Target, the polar flagellar rod protein FlaI of Vibrio caribbeanicus: MHSTNDYRILIASLCDLDQLITSLLEQDEINVEEIVYQVDKREQILLCLTEIVRNYPEAVDQTQWEKAIERTHSICTLMSNRTSEFESLLRKVHHGKRSVQQYQKFL

Starting design, a 77-residue minibinder: NEEELEELLEQFLEAVENGDYREALEYYDAYVEMAPDKGSEKYALARFGASFVLMILLNEAKEEEEEEEEEEEEEEE

Backbone model:
């Protein structure tokens, strides 16, 4: 088994999926079904990657891995900004947090 | 029910933003255990956020091992 070669293949696949997910999220109309499908595929790849990172850290290109982490965070932020259900949840949170603070002030 | 699912997701995302990653995983586990709609945008967001938490926790364990390099052979954490 060539853990370094497996890492290279998997991290490249992850990058390709992240680029695809980003492009899906940048469309005016978000195709939720496609995003869910790609996230499922991404998770399968990531499970293999995390096993390599845990068990064979010497096979990991640290710069590449850290870029993947940063990209994952950026996409998570983009996804949260684009989902209509998340936007509704954010409005509830902001309203609820203000209400709790205001209640304490008026109690 | 849906209100509990939304509350768990909110707590998960807040923990992630605060850097409380192990706490975030507890909220994520509870969220998934309540069987959210797997075809929803919220579930996809939760799964993506959990992947970020997993990746960053593994990276932190690796960095700690590199900084404490004194000929010990321990896996992450």
């Amino acid at each position: 088994m060539h853990s370094t070669n497996d890492y290279r293949i998997l991290i490249a696949s992850l990058c390709d999926l992240d680029q695809l997910i980003t492009s899906l999220l940048e469309q005016d109309e978000i195709n939720v079904e496609e995003i869910v499908y790609q996230v499922d595929k991404r998770e399968q790849i990531l499970l293999c990657l995390t096993e390599i990172v845990r068990n064979y850290p010497e096979a990991v290109d640290q710069t590449q891995w850290e870029k993947a982490i940063e990209r994952t965070h950026s996409i998570c932020t983009l996804m949260s900004n684009r989902t209509s259900e998340f936007e509704s949840l954010l409005r509830k949170v902001h309203h609820g947090k203000r209400s709790v603070q205001q209640y304490q002030k008026f109690l | 029910n849906e209100e509990e699912l939304e509350e768990l997701l909110e707590q998960f995302l807040e923990a992630v933003e605060n850097g409380d990653y192990r706490e975030a995983l507890e909220y994520y586990d509870a969220y998934v255990e309540m069987a959210p709609d797997k075809g929803s945008e919220k579930y996809a967001l939760a799964r993506f956020g959990a992947s970020f938490v997993l990746m960053i926790l593994l990276n932190e364990a690796k960095e700690e091992e590199e900084e404490e390099e004194e000929e010990e052979e321990e896996e992450e954490e």

The site is mostly helical. The binder's third helix lies along a largely nonpolar target surface that includes L46, W65, I69, I75 and M79, near the charged D40, R42, E43 and R54. Every structure and every verdict on binding here comes from computation, with nothing measured. Each design makes swaps in the binder of the incumbent, the best design so far, and is compared with it.

## Design 1

Q: Binder F52 rests against target I69 and H73. What does F52Y do?

A: It is predicted to be harmless, and the incumbent stays. Tyrosine keeps those contacts and adds target T72, so there seems to be room for a hydroxyl but little reward.

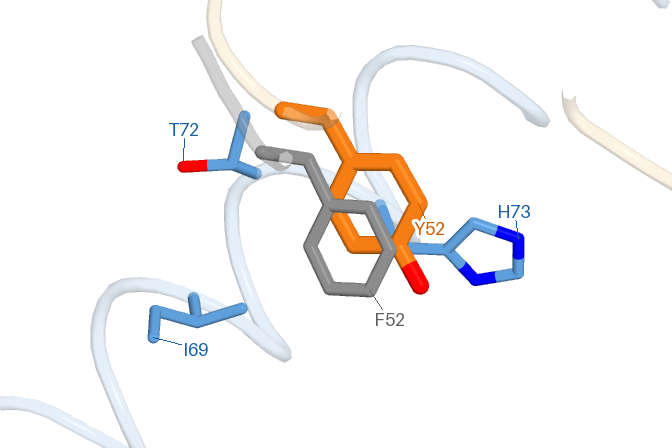
F52Y beside target I69, T72 and H73, with the old side chain gray, the new one orange and target residues blue. Only one of the repeated predictions is pictured each time, with dashes for its possible hydrogen bonds; only those that persist from model to model count as bonds in the text.

## Design 2

Q: Binder F48 packs against target R42, T72, I75, C76 and M79, while N59 hydrogen-bonds to target Q62 and touches W65 and I69. How do F48L and N59I fare?

A: The design scores far below the incumbent and has no reliable placement. Leucine may underfill the ring's space, and isoleucine cannot make the side-chain hydrogen bond. Either could be responsible.

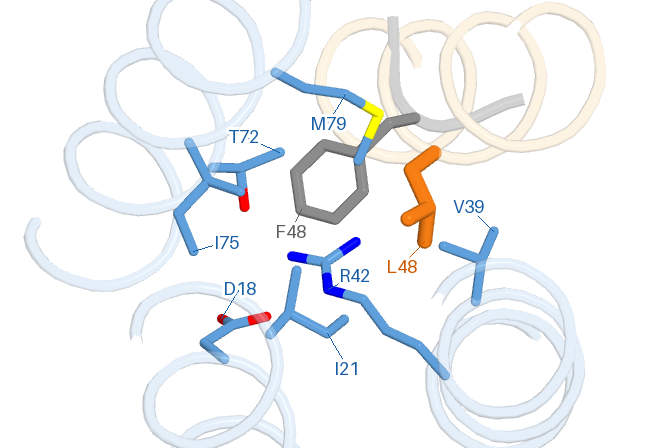
F48L laid onto the earlier pose, near target R42, T72, I75 and M79.

## Design 3

Q: Binder E10, in the first helix, has no steady partner, and F52 touches target I69 and H73. What follows from E10I and F52S?

A: The design scores level with the incumbent, which stays. The pose shifts: serine hydrogen-bonds to target R42, isoleucine meets target E87 and L90, and binder F48 leaves target T72 and C76. New first-helix contacts may offset the missing ring.

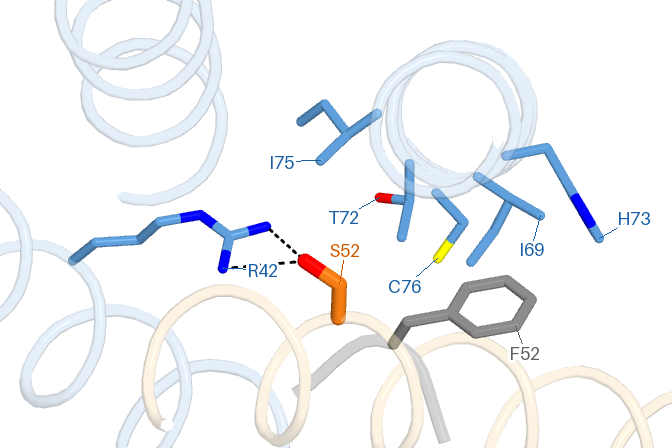
F52S with target R42, I69, T72 and H73.

## Design 4

Q: What about E10Q, at that unengaged position, with N59I, replacing the hydrogen-bond partner of target Q62?

A: The modelled interaction gets much weaker, and the pose is uncertain. N59I is shared with design 2, which suggests the asparagine matters, though the swap is never tested alone.

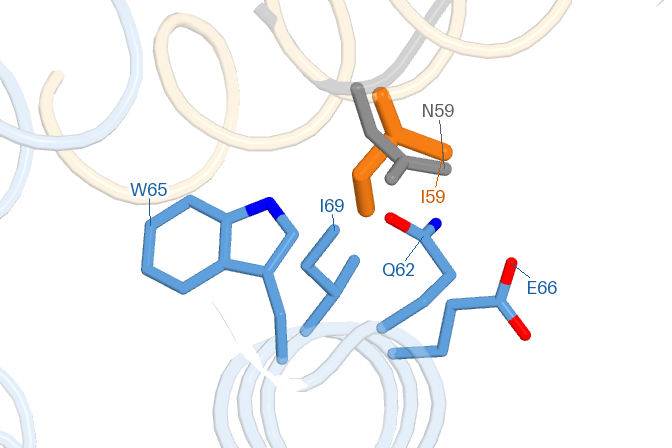
N59I laid onto the earlier pose, beside target Q62, W65, E66 and I69.

## Design 5

Q: Binder L9 has no steady contact, A44 grazes target I35, V36, V39 and M79, and K62 touches target P57 and hydrogen-bonds to Q62. What do L9F, A44E and K62D do?

A: They are predicted to weaken binding greatly, leaving no trustworthy pose. Glutamate may sit badly among nonpolar neighbors, and aspartate lacks lysine's reach and charge, but the effects cannot be separated.

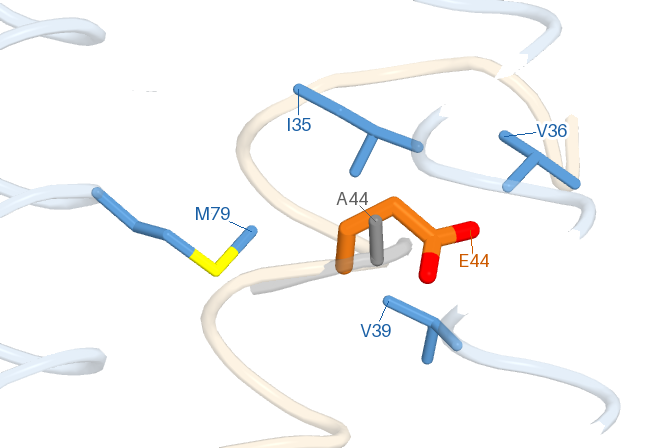
A44E with target I35, V36, V39 and M79.

## Design 6

Q: Binder F48 lies between target R42 and M79, and K62 bonds to target Q62. How does F48T with K62M compare?

A: It scores far below the incumbent. In a shifted pose, threonine touches just target V39 and M79, while methionine meets target V53 and W65 without the hydrogen bond. Losing the ring's broad packing probably contributes.

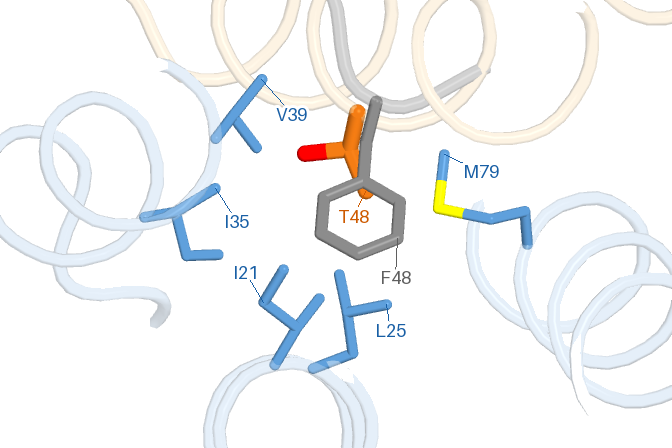
F48T near target V39 and M79, with the old binder laid onto the new pose.

## Design 7

Q: What happens with L9I, away from the target, and K62F, where lysine meets target P57 and Q62?

A: The pair is predicted to be very harmful. Isoleucine stays unengaged, and phenylalanine touches both target residues but makes no hydrogen bond. That loss is a plausible cause, although L9I could disturb the binder's own packing.

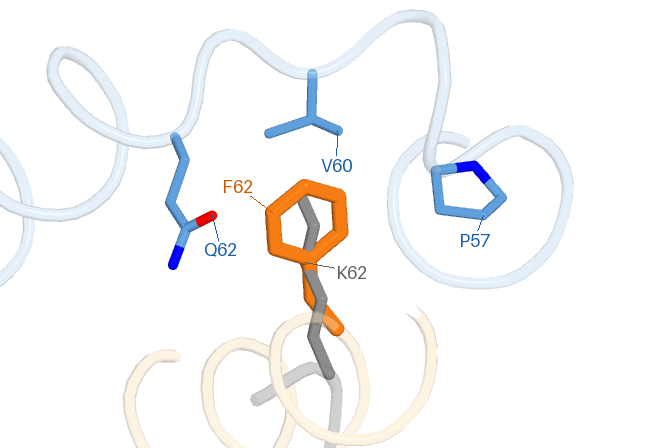
K62F with target P57, V60 and Q62.

## Design 8

Q: Binder L58 leans on target T50, V53 and R54, and binder E69 has no steady partner. What comes of L58E and E69L?

A: The design scores above the incumbent and replaces it, carrying both swaps forward. Glutamate gives up some packing for a salt bridge with target R54, while the new leucine makes no steady contact. Charge pairing is the likelier explanation, though it is not isolated.

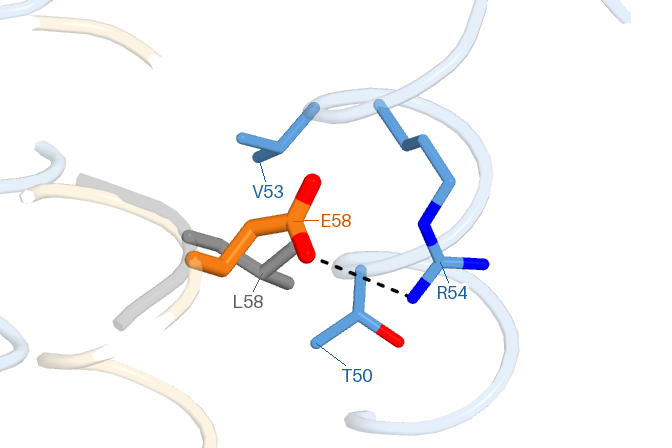
L58E with target T50, V53 and R54.

## Design 9

Q: Binder F52 now touches target I69, T72 and H73. What does F52P do?

A: The modelled interaction becomes far weaker, with no dependable pose. Since serine is tolerated in design 3, the likely trouble is proline disrupting the helix, beyond simply removing the ring.

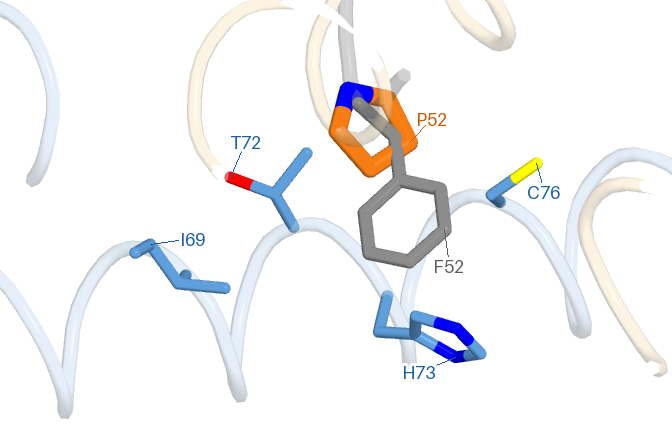
F52P with target I69, T72, H73 and C76.

## Design 10

Q: Binder E6 sits near the like-charged target E87, R47 salt-bridges to target D40 and E43, and F52 covers target I69. How do E6K, R47V and F52N fare?

A: Together they score far below the incumbent, and the placement is unresolved. Valine cannot form the salt bridges and asparagine offers little nonpolar surface, so both may contribute.

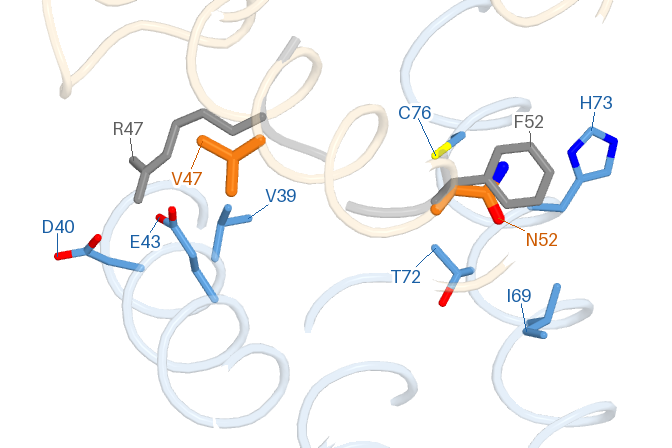
R47V and F52N with target D40, E43, I69 and H73.

## Design 11

Q: Binder M55 nestles among target L46, W65, A68, I69 and T72, K62 bonds to target Q62, and E63 lies near target E66. What about M55I, K62V and E63Y?

A: This combination is predicted to weaken binding sharply and yields no credible pose. Branched isoleucine may fit worse than flexible methionine, and valine cannot keep the hydrogen bond. No single swap can be blamed.

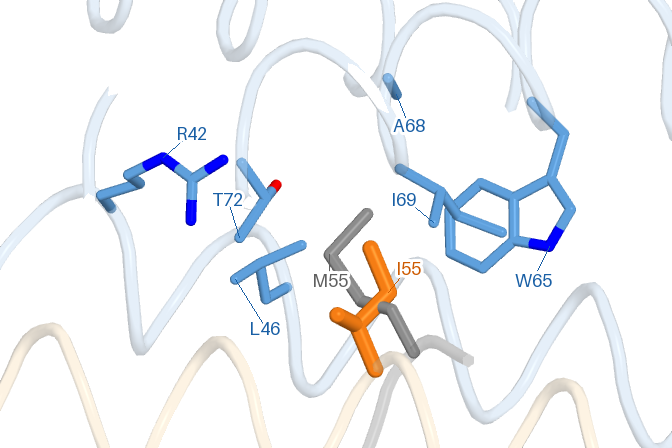
M55I with target L46, W65, A68, I69 and T72.

## Design 12

Q: Binder S40, in a loop, only brushes target V32 and V36. What is the effect of S40L?

A: It is predicted to be very harmful. Leucine brushes the same residues, so contacts do not explain the drop. Serine may help shape the loop leading into the third helix.

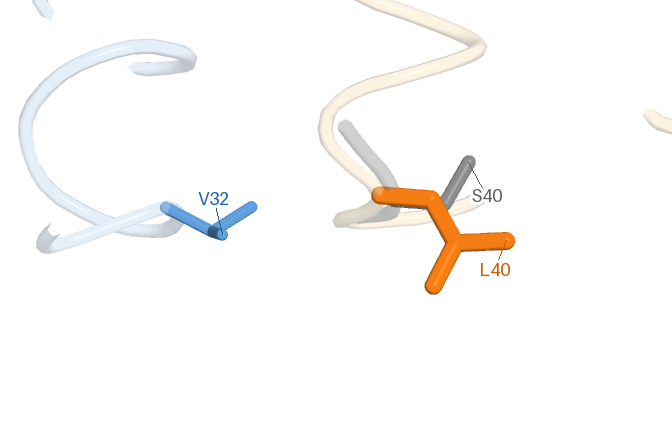
S40L beside target V32.

## Design 13

Q: Binder K38 grazes target V36, L45 touches target M79 and S80, and R47 pairs with target D40 and E43. What do K38W, L45F and R47K bring?

A: The modelled interaction gets much weaker. Tryptophan finds no steady partner, phenylalanine keeps only M79, and lysine retains the salt bridges. The bulky rings may be at fault, but these modest contact changes leave the cause unclear.

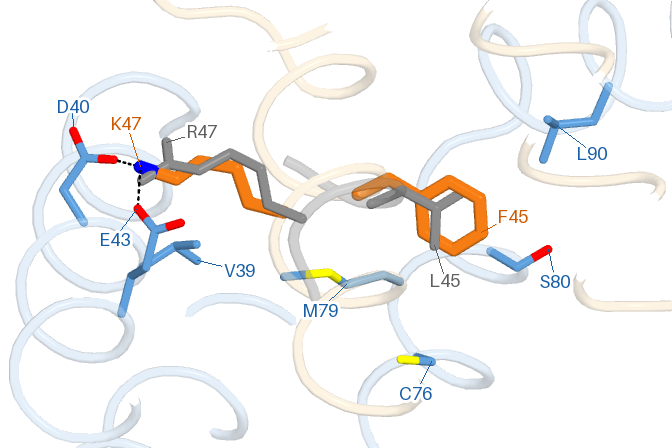
R47K and L45F with target D40, E43, M79 and S80.

## Design 14

Q: Binder E6 neighbors target E87, and R47 bridges to target D40 and E43. How does E6K with R47S compare?

A: It scores below the incumbent. Lysine finds no steady partner, and serine only skims target V39 and E43. The lost salt bridges are the probable cost.

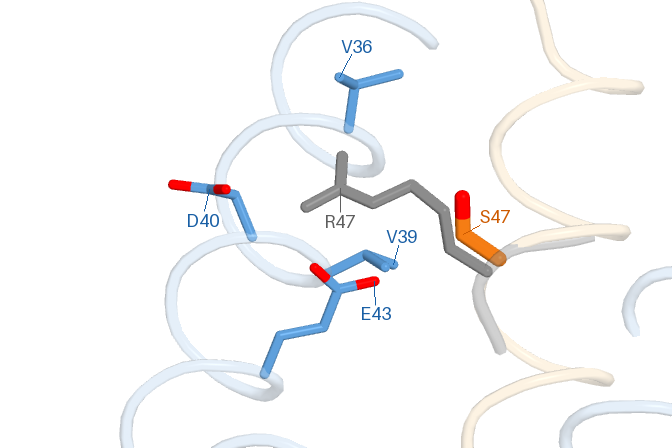
R47S with target V36, V39, D40 and E43.

## Design 15

Q: What does E6Q do alone, removing the binder's negative charge near target E87?

A: The modelled interaction is essentially unchanged, and the incumbent stays. Glutamine makes no steady contact, which suggests this repulsion matters little.

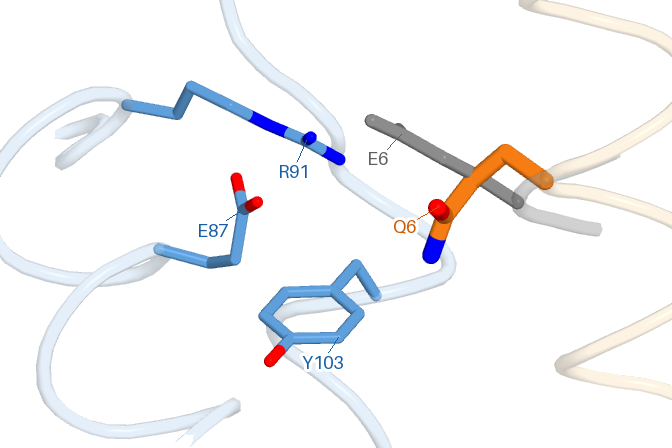
E6Q with target E87, R91 and Y103.

## Design 16

Q: Binder E63 lies close to the like-charged target E66. What follows from E63L?

A: It is predicted to strengthen binding, and this design becomes the incumbent. Leucine only grazes target Q62 and E66, but binder N59 gains packing against target W65, and K62 against target V53 and P57. Removing the repulsion probably lets this stretch of helix settle closer.

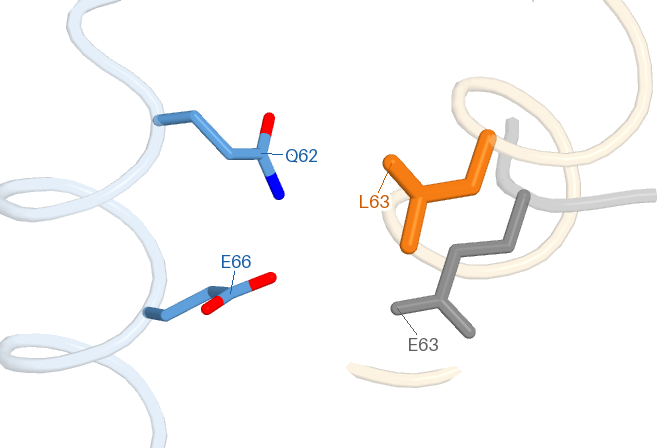
E63L with target Q62 and E66.

## Design 17

Q: Binder E41 touches target V32 and hydrogen-bonds to T83, L45 meets target M79 and S80, and E65 has no steady partner. What do E41M, L45I and E65R do?

A: The set is predicted to be helpful and is carried forward. Methionine packs against target V32, I35, M79 and F106, isoleucine meets M79 and T83, and arginine skims V53 and R54. Filling that nonpolar patch may outweigh the lost hydrogen bonds from binder E41 and from binder S51 to target R42, but the credit belongs to the set.

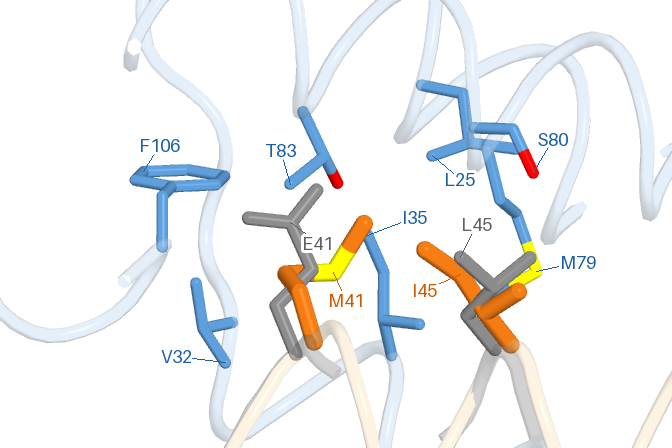
E41M and L45I with target V32, I35, M79, T83 and F106.

## Design 18

Q: Binder R47 salt-bridges to target D40 and E43, while K62 touches target V53, P57 and V60 and bonds to Q62. How do R47A and K62L fare?

A: The design scores below the incumbent. Alanine barely reaches the target, and leucine keeps only P57. The lost polar links probably outweigh the return of binder S51's hydrogen bond to target R42.

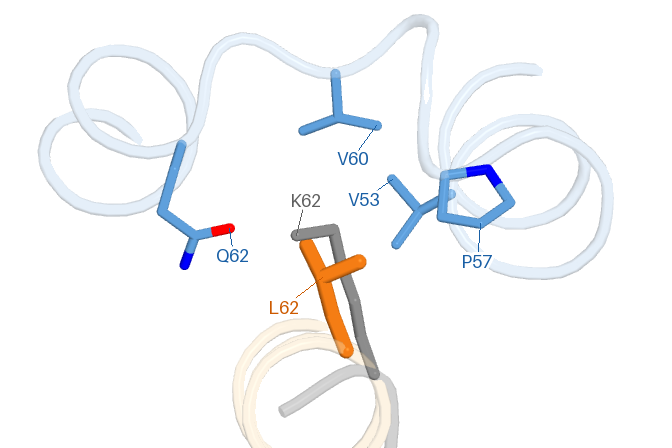
K62L with target V53, P57, V60 and Q62.

## What the target wants

The best overall is design 17, which carries E41M, L45I, L58E, E63L, E65R and E69L. It scores far above the start and has a confidently predicted interface.

Its sequence: NEEELEELLEQFLEAVENGDYREALEYYDAYVEMAPDKGSMKYAIARFGASFVLMILENEAKLEREEELEEEEEEEE

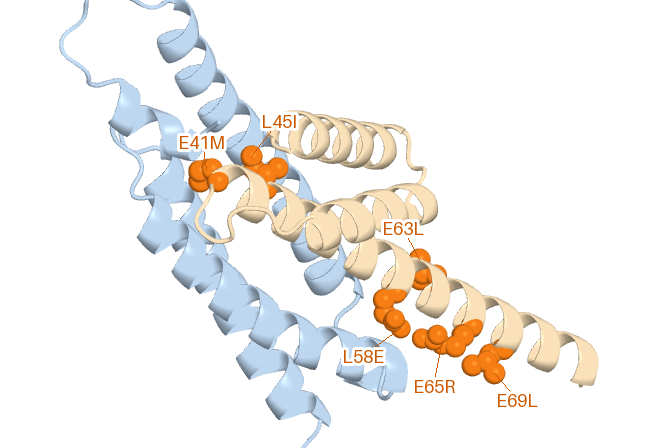
The final complex, with the target pale blue, the binder pale orange and side chains that differ from the start as orange spheres.

The predictions favor a helix with a nonpolar core: binder F48 against target I75 and M79, M55 against target L46 and W65, and M41 with I45 around target M79. Binder position 52 accepts phenylalanine or tyrosine, and serine in a shifted pose alongside E10I.

Around that core, they favor matched polar partners: binder R47 for target D40 and E43, E58 for target R54, and N59 and K62 for target Q62. Binder position 63, near target E66, does better with leucine than glutamate.

They disfavor proline at binder position 52 and leucine at loop position 40. Designs that shrink binder F48 or replace R47, M55, N59 or K62 also score lower, though that evidence always comes from combined swaps.